# Side-chain swaps in a minibinder against a bacterial chaperone-domain protein

The target was a ubiquinol-cytochrome c chaperone domain-containing protein from Alphaproteobacteria, possibly just one domain of it. The binder was a helical miniprotein of 77 residues.

Target sequence: MFSRLFQRPRRERTIAALYGAIVAQARLPHFFAELGVPDTLEGRFEMVSLHAWLVMRRLAMGGKPTAEFNQGLFDFMFADLDFNLREMGAGDMKVGDKVKDLASHYYGRVGAYDAGIAAKEDPSVLESALDRNLYGSTLPDPAHVTAMAHYVRRQLAHLETFPIDRLLAGEVAFAAA

Starting binder: DRIKELRKLAFDEISKQVDKGKSPEEIVEVIFEKMKEYFGEDDKEDAKLFILFASNSLSFYKEPIQVSKLFKEKFGI

Predicted complex (target, then binder):
């Protein structure tokens, strides 16, 4: 029995489903229309990255049993990005350089979010990370940045106890946006 | 690899319609017709992945607000 062959397609489908749920949440119109996240390729990618961080952080709490799946999710996300970059390379958007920069700095972005939640006595650390990563060079309404930080903390609390077995089955449910 | 096949299928259709100058609304209608053409009742998981990948690909060309609204209205996602 060639278990590697039969297990690999199912795991890939499961990872794709989880990625799809992450993207669906990250692209809710509310974030862009009401919370002022820039409706640009950069803003769209940053929202996906933020939500991927939320899920991958929860998966990491499962330790070694989830590590391979978590790595697979990461690899799938950047393969999807890389695929779109290569297929769009003949276009006139020049998005490839921008998305490549975002992909190469992904770890810095999630590190900033980790630092923000670790700074228990200074809630502004997370707000600053969100302002920098999601809003970039725009001048967001500070109330929007605060609302986004509250959203992130709400998701962290919700996901703290979300069943890891459901994540490994390709399922996630986020708290209310 | 079926997942890669579905990804490519979705991207190629989106890219073709964008190159033809179609509006996002027109593109979503084409994706709906292609979904019905490519996938039967027994292919629901593949159809869902195709729609997901099409949404992701279109998001590289159009704003998330418009893309999310159109796909939610048409496909419930």
């Amino acid at each position: 029995m060639f278990s590697r062959l039969f297990q690999r397609p199912r795991r890939e489908r499961t990872i794709a489903a989880l990625y799809g749920a992450i993207v669906a949440q990250a692209r809710l119109p509310h974030f862009f229309a009401e919370l002022g996240v820039p409706d640009t390729l950069e803003g769209r990618f940053e929202m996906v990255s933020l939500h991927a961080w939320l899920v991958m952080r929860r998966l990491a709490m499962g330790g070694k049993p989830t590590a391979e799946f978590n790595q697979g999710l990461f690899d799938f996300m950047f393969a999807d990005l890389d695929f779109n970059l290569r297929e769009m390379g003949a276009g006139d958007m020049k998005v490839g350089d921008k998305v490549k920069d975002l992909a190469s700095h992904y770890y810095g972005r999630v590190g900033a979010y980790d630092a923000g939640i670790a700074a228990k006595e200074d809630p502004s650390v997370l707000e600053s990370a969100l302002d920098r990563n999601l809003y970039g060079s725009t001048l967001p309404d500070p109330a929007h940045v605060t609302a986004m930080a509250h959203y992130v903390r709400r998701q962290l609390a919700h996901l703290e106890t979300f069943p890891i077995d459901r994540l490994l089955a390709g399922e996630v449910a986020f708290a209310a946006a | 690899d079926r997942i890669k096949e579905l990804r490519k299928l979705a991207f190629d259709e989106i890219s073709k319609q964008v190159d033809k100058g179609k509006s996002p609304e027109e593109i979503v209608e084409v994706i709906f017709e292609k979904m019905k053409e490519y996938f039967g009742e027994d292919d629901k998981e593949d159809a869902k992945l195709f729609i997901l990948f099409a949404s992701n690909s279109l998001s590289f060309y159009k704003e998330p607000i418009q893309v999310s609204k159109l796909f939610k209205e048409k496909f419930g996602i």

The site was mostly helical. One stretch of the target ran from E12 to A33, another from F76 to M88, and D39, L41 and R44 lay between them in sequence. Every structure and effect described here came from a prediction model's assessment of the interface, and none was measured.

## F11L

Predicted binding was weaker with F11L. In the binder's first helix, F11 had rested against target F83, E87 and M88. Leucine is hydrophobic too, but probably covered this patch less well than a broad ring. The variant could not be placed confidently on the target, so its new contacts were unknown.

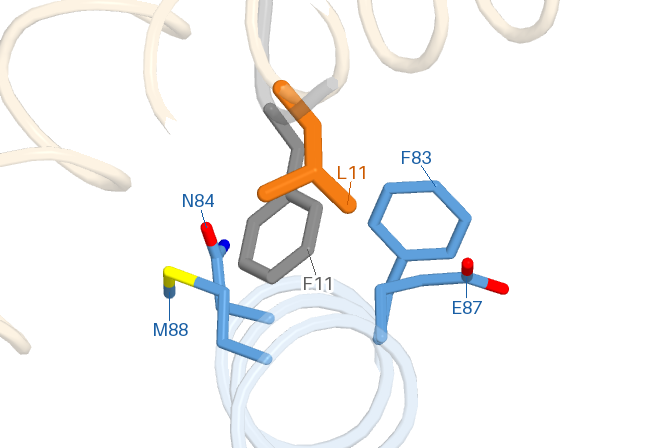
F11L near target F83, E87 and M88, with the old side chain gray, the new one orange and target residues blue. Dashes in these pictures mark polar contacts in a single prediction; the discussion ignores those that don't recur across predictions.

## D46P

The calculation disfavored D46P. Binder D46, in helix 3, had formed a salt bridge with target R13. Proline removes the charge and can strain a helix, and either could explain why no reliable pose emerged.

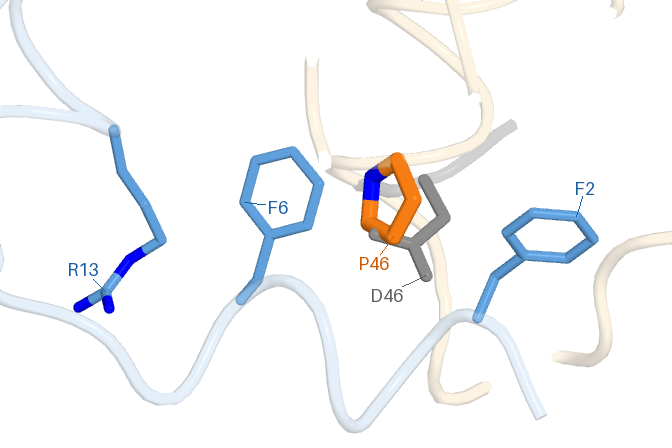
D46P with target F2, F6 and R13.

## L52Q/K62W

L52Q/K62W made the modelled interaction much weaker. Binder L52, in helix 3, had lain over target G20, while K62, in the following loop, made a backbone hydrogen bond to target R44. Glycine leaves a shallow surface that may suit leucine better than a polar amide. With both swaps present and the pose uncertain, neither could be singled out.

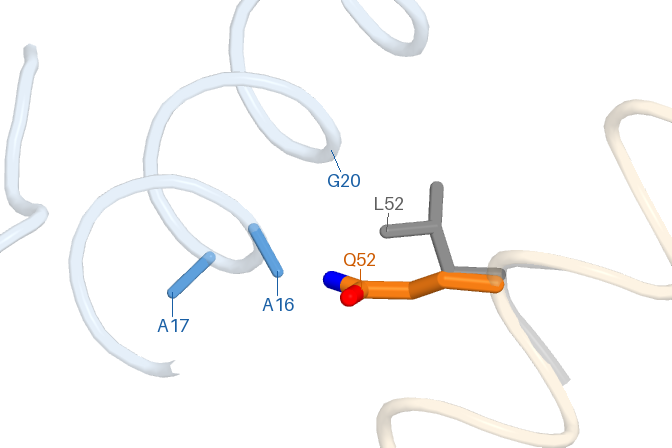
L52Q with target A16, A17 and G20.

## E45I/E63D

E45I/E63D was expected to be a far weaker binder. Binder E45 had only grazed target R13, and E63 sat against the like-charged target D39. Isoleucine gave up a charge complementary to R13, while aspartate kept the one that could repel D39. No dependable complex was available to test either explanation.

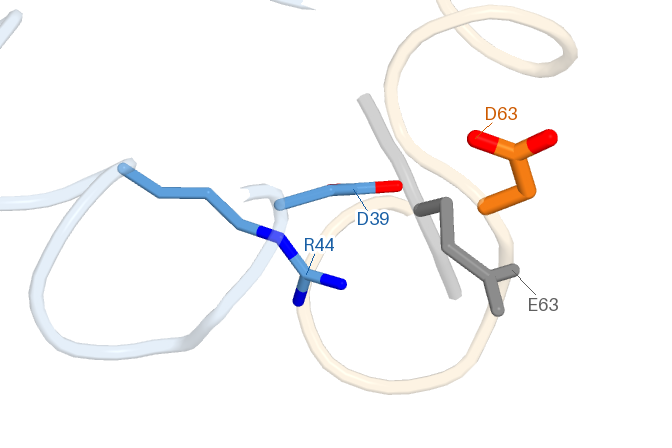
E63D with target D39 and R44.

## F11Q/I65L

Predicted binding fell sharply with F11Q/I65L. The binder lost its ring beside target F83 and M88, and also changed I65, which had touched target F32 and A33 from helix 4. Glutamine was the larger chemical change, but leucine's different branching could also have mattered. The binding arrangement was unresolved.

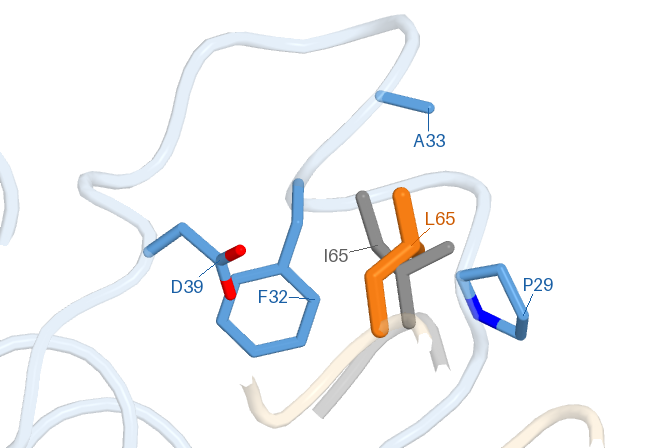
I65L with target P29, F32, A33 and D39.

## I3D/S59Q

I3D/S59Q was expected to hurt. Binder I3 had nestled against target E12 and F76, an unpromising place for a negative charge. Binder S59 had hydrogen-bonded to target R27 and, through backbone, to R44, where glutamine might be too long. Both readings remained tentative without a trustworthy pose.

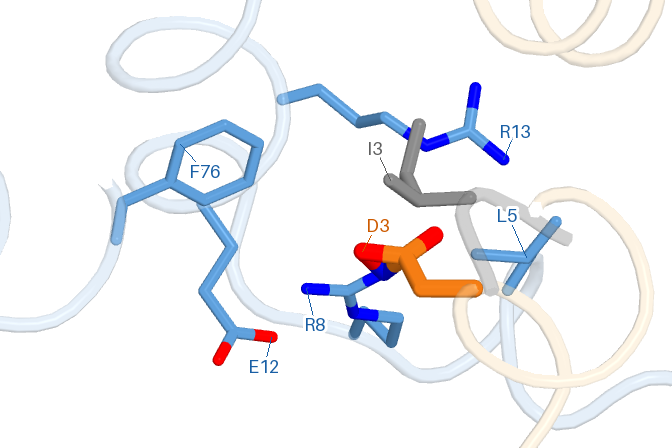
I3D with target E12, R13 and F76.

## R2D/F11Q

The calculation strongly disfavored R2D/F11Q. Binder R2 had been close to target R13, so reversing its charge could in principle relieve repulsion. Any such benefit may have been outweighed by losing the F11 ring. The model did not settle on a complex.

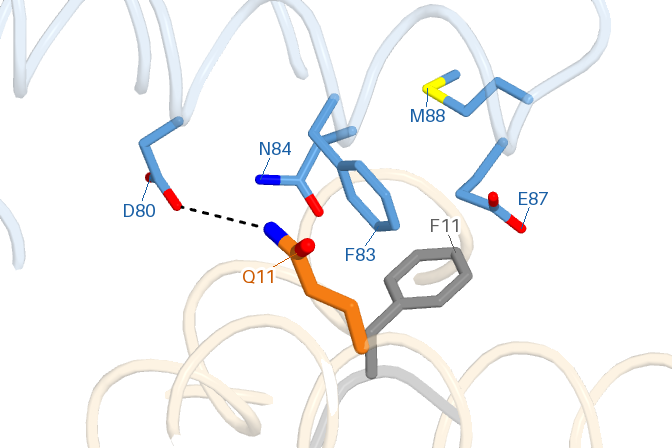
F11Q with target F83, E87 and M88.

## F60Q

F60Q weakened the modelled interaction greatly. Binder F60, near the end of helix 3, had fitted among target L41, L81, N84 and M88. This largely hydrophobic pocket probably offered a polar amide little in return for shedding water, and the variant had no convincing placement.

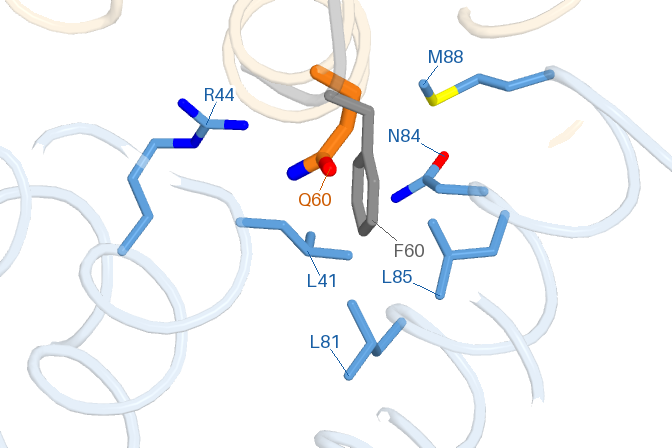
F60Q with target L41, L81, N84, L85 and M88.

## L49Y

With L49Y, predicted binding was weaker. Binder L49 had met target A16 from helix 3. A small target residue lets helices approach closely, so tyrosine may have been too bulky, although the pose was too uncertain to show a clash.

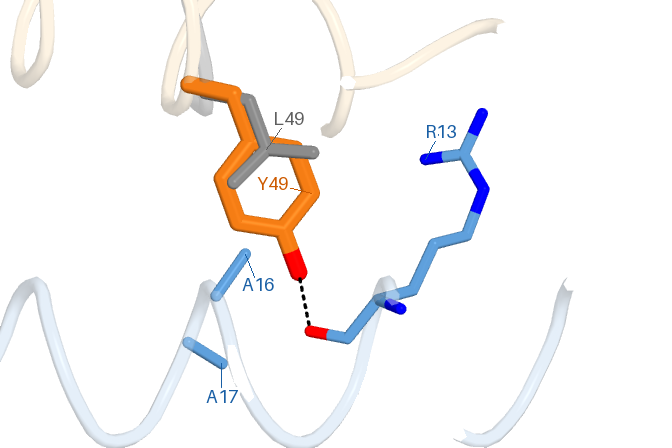
L49Y with target R13, A16 and A17.

## R7H/S57Y

R7H/S57Y was expected to hurt badly. Binder R7 had formed a salt bridge with target D80 while leaning on F83. Histidine, shorter and usually neutral, would struggle to do both. Tyrosine also added bulk where binder S57 had just brushed target N84. No reliable structure separated these effects.

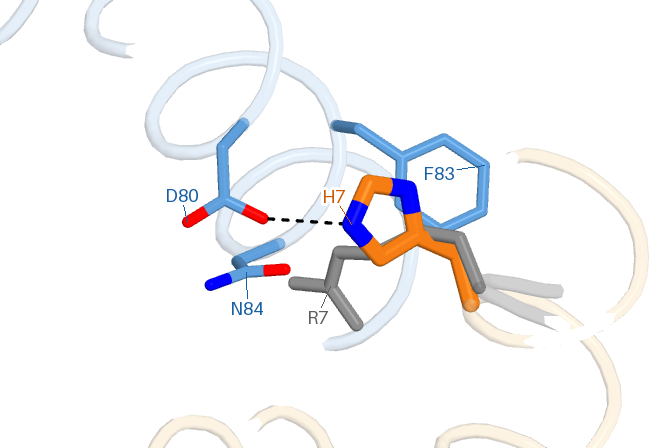
R7H with target D80, F83 and N84.

## K62Y

K62Y was disfavored by the calculation and left the pose in doubt. The binder's hydrogen bond from this position to target R44 involved backbone, so the contacts did not readily explain the loss. Tyrosine here, like tryptophan earlier, may have disturbed the loop.

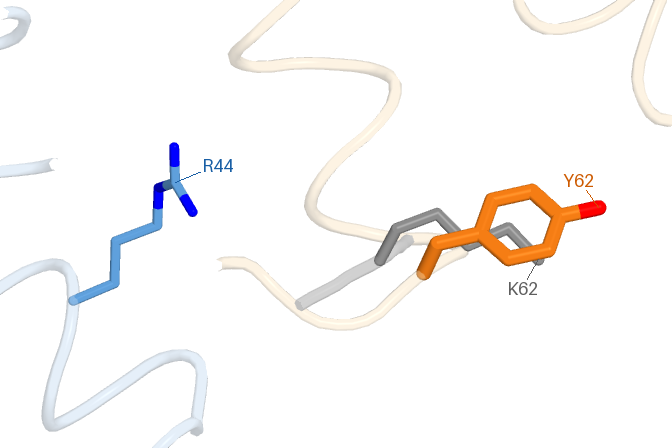
K62Y with target R44.

## F11R/L49A

The modelled interaction became far weaker with F11R/L49A. Arginine at binder position 11 might have paired with target E87, but it replaced the ring against F83 and M88. Alanine at position 49 left less side chain to reach target A16. Lost hydrophobic contact was a plausible cause, though no firm pose confirmed it.

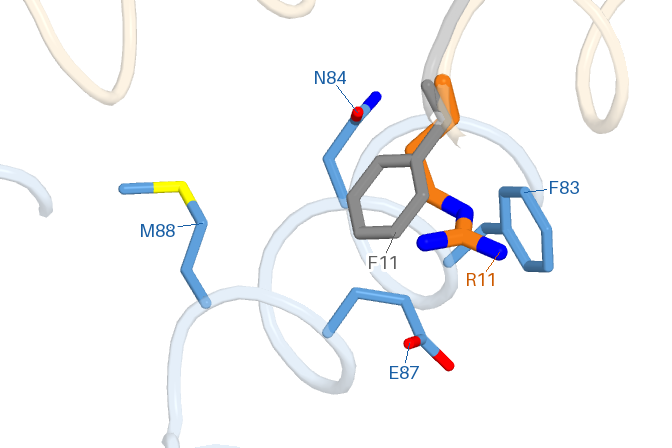
F11R with target F83, E87 and M88.

## P64N

Predicted binding was much stronger with P64N. At the start of binder helix 4, P64 had touched target F32, D39 and R44. Asparagine stayed against F32 and R44, added hydrogen bonds to target R27, including its backbone, and made a backbone hydrogen bond to D39. Binder K69 also came to rest on target P29.

Proline cannot donate a hydrogen bond, whereas asparagine can do so from both backbone and side chain, which probably suited these polar neighbors. This variant became the best design so far, and later swaps were made on it.

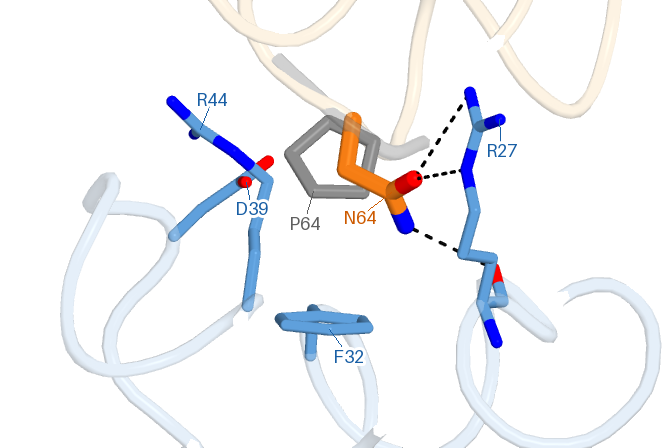
P64N with target R27, F32, D39 and R44.

## S57V/Y61A

S57V/Y61A was expected to bind much more weakly than the P64N design. There, binder S57 hydrogen-bonded to target N84 and Y61 lay against target M88. Valine lacked the hydroxyl and only skimmed N84 and M88, while alanine hardly reached M88. Binder R7 also lost its packing against target D80, and binder D12 no longer sat near the like-charged target E87. Either swap could have driven the decline.

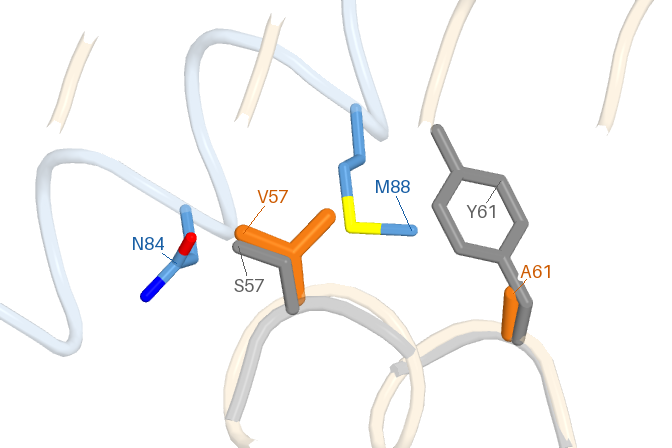
S57V/Y61A with target N84 and M88.

## F60H

F60H weakened the modelled interaction. In the best design so far, binder F60 touched target L41, L81, N84, L85 and M88. Histidine kept N84 and M88 but lost the leucines. Together with F60Q, this suggested that the pocket needed hydrophobic bulk that a smaller, polar ring could not supply.

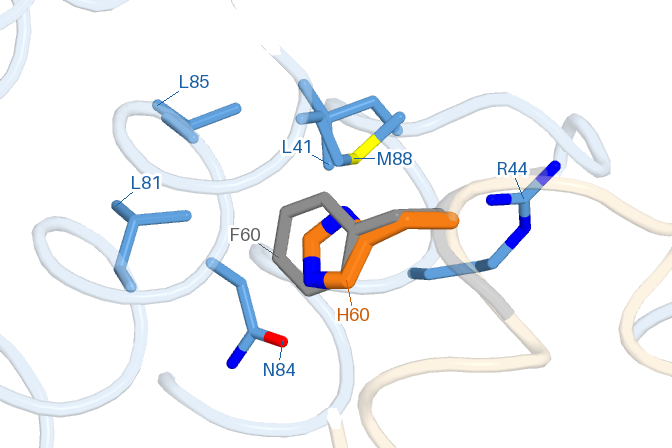
F60H with target L41, L81, N84, L85 and M88.

## D1Q

D1Q left predicted binding essentially unchanged and was not kept. Binder D1 had been near target E12 at the start, but had no persistent contact in the P64N design. Neither did glutamine, so removing this charge seemed to matter little.

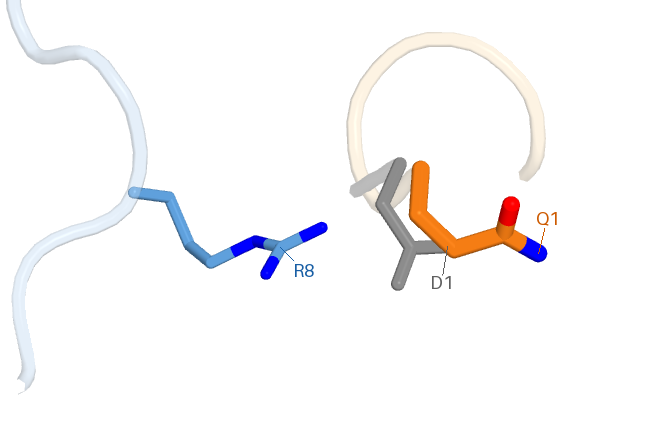
D1Q with target R8.

## F32K/L52M

The calculation favored F32K/L52M. Binder position 32, in helix 2, made no lasting target contact as phenylalanine or lysine. Binder L52 had touched target G20 and V23, whereas methionine touched Y19 and G20. Its flexible, nonpolar chain may have followed this shallow surface better, but an indirect effect of F32K could not be excluded. Both swaps were carried forward.

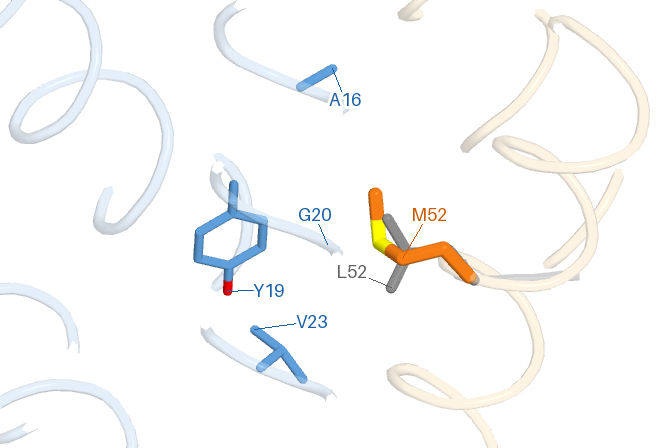
L52M with target A16, Y19, G20 and V23.

## The resulting design

The best design overall carried F32K/L52M/P64N. It was expected to be a far stronger binder than the starting design, and its interface was modelled with confidence.

Final binder: DRIKELRKLAFDEISKQVDKGKSPEEIVEVIKEKMKEYFGEDDKEDAKLFIMFASNSLSFYKENIQVSKLFKEKFGI

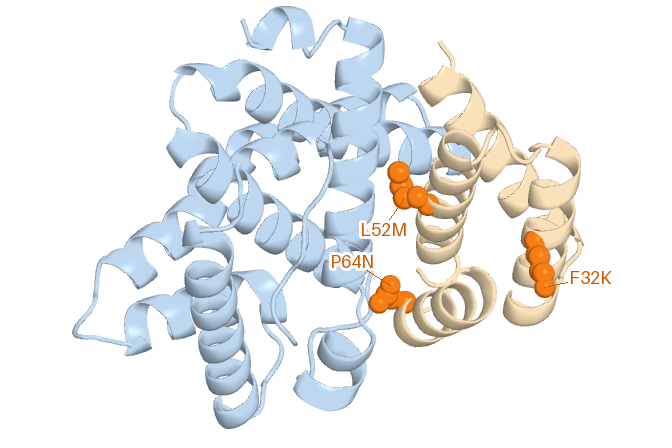
The final complex, with the target pale blue, the binder pale orange and side chains that differ from the start as orange spheres.

## What this target wants from a binder

The predictions favored phenylalanine at binder position 60, among the target's leucines and M88, and at position 11, against target F83 and M88. Along the target's A16 to G20 surface, they favored nonpolar side chains of moderate size: leucine at binder position 49 and, tentatively, methionine at 52.

Polar contacts mattered too. The clearest gain came from asparagine at binder position 64, whose hydrogen bonds to target R27 joined those from binder S55, N56, S59 and S68. The favored design also kept binder D46 paired with target R13. It retained binder R7 by target D80, S57 by N84 and Y61 by M88, although these were changed only in double swaps.

The calculations argued against smaller or polar replacements for binder F11 and F60, proline at 46 or 64, and tyrosine at 49 or 62. Many of those variants lacked a dependable pose, so the preferences are firmer than the reasons offered for them.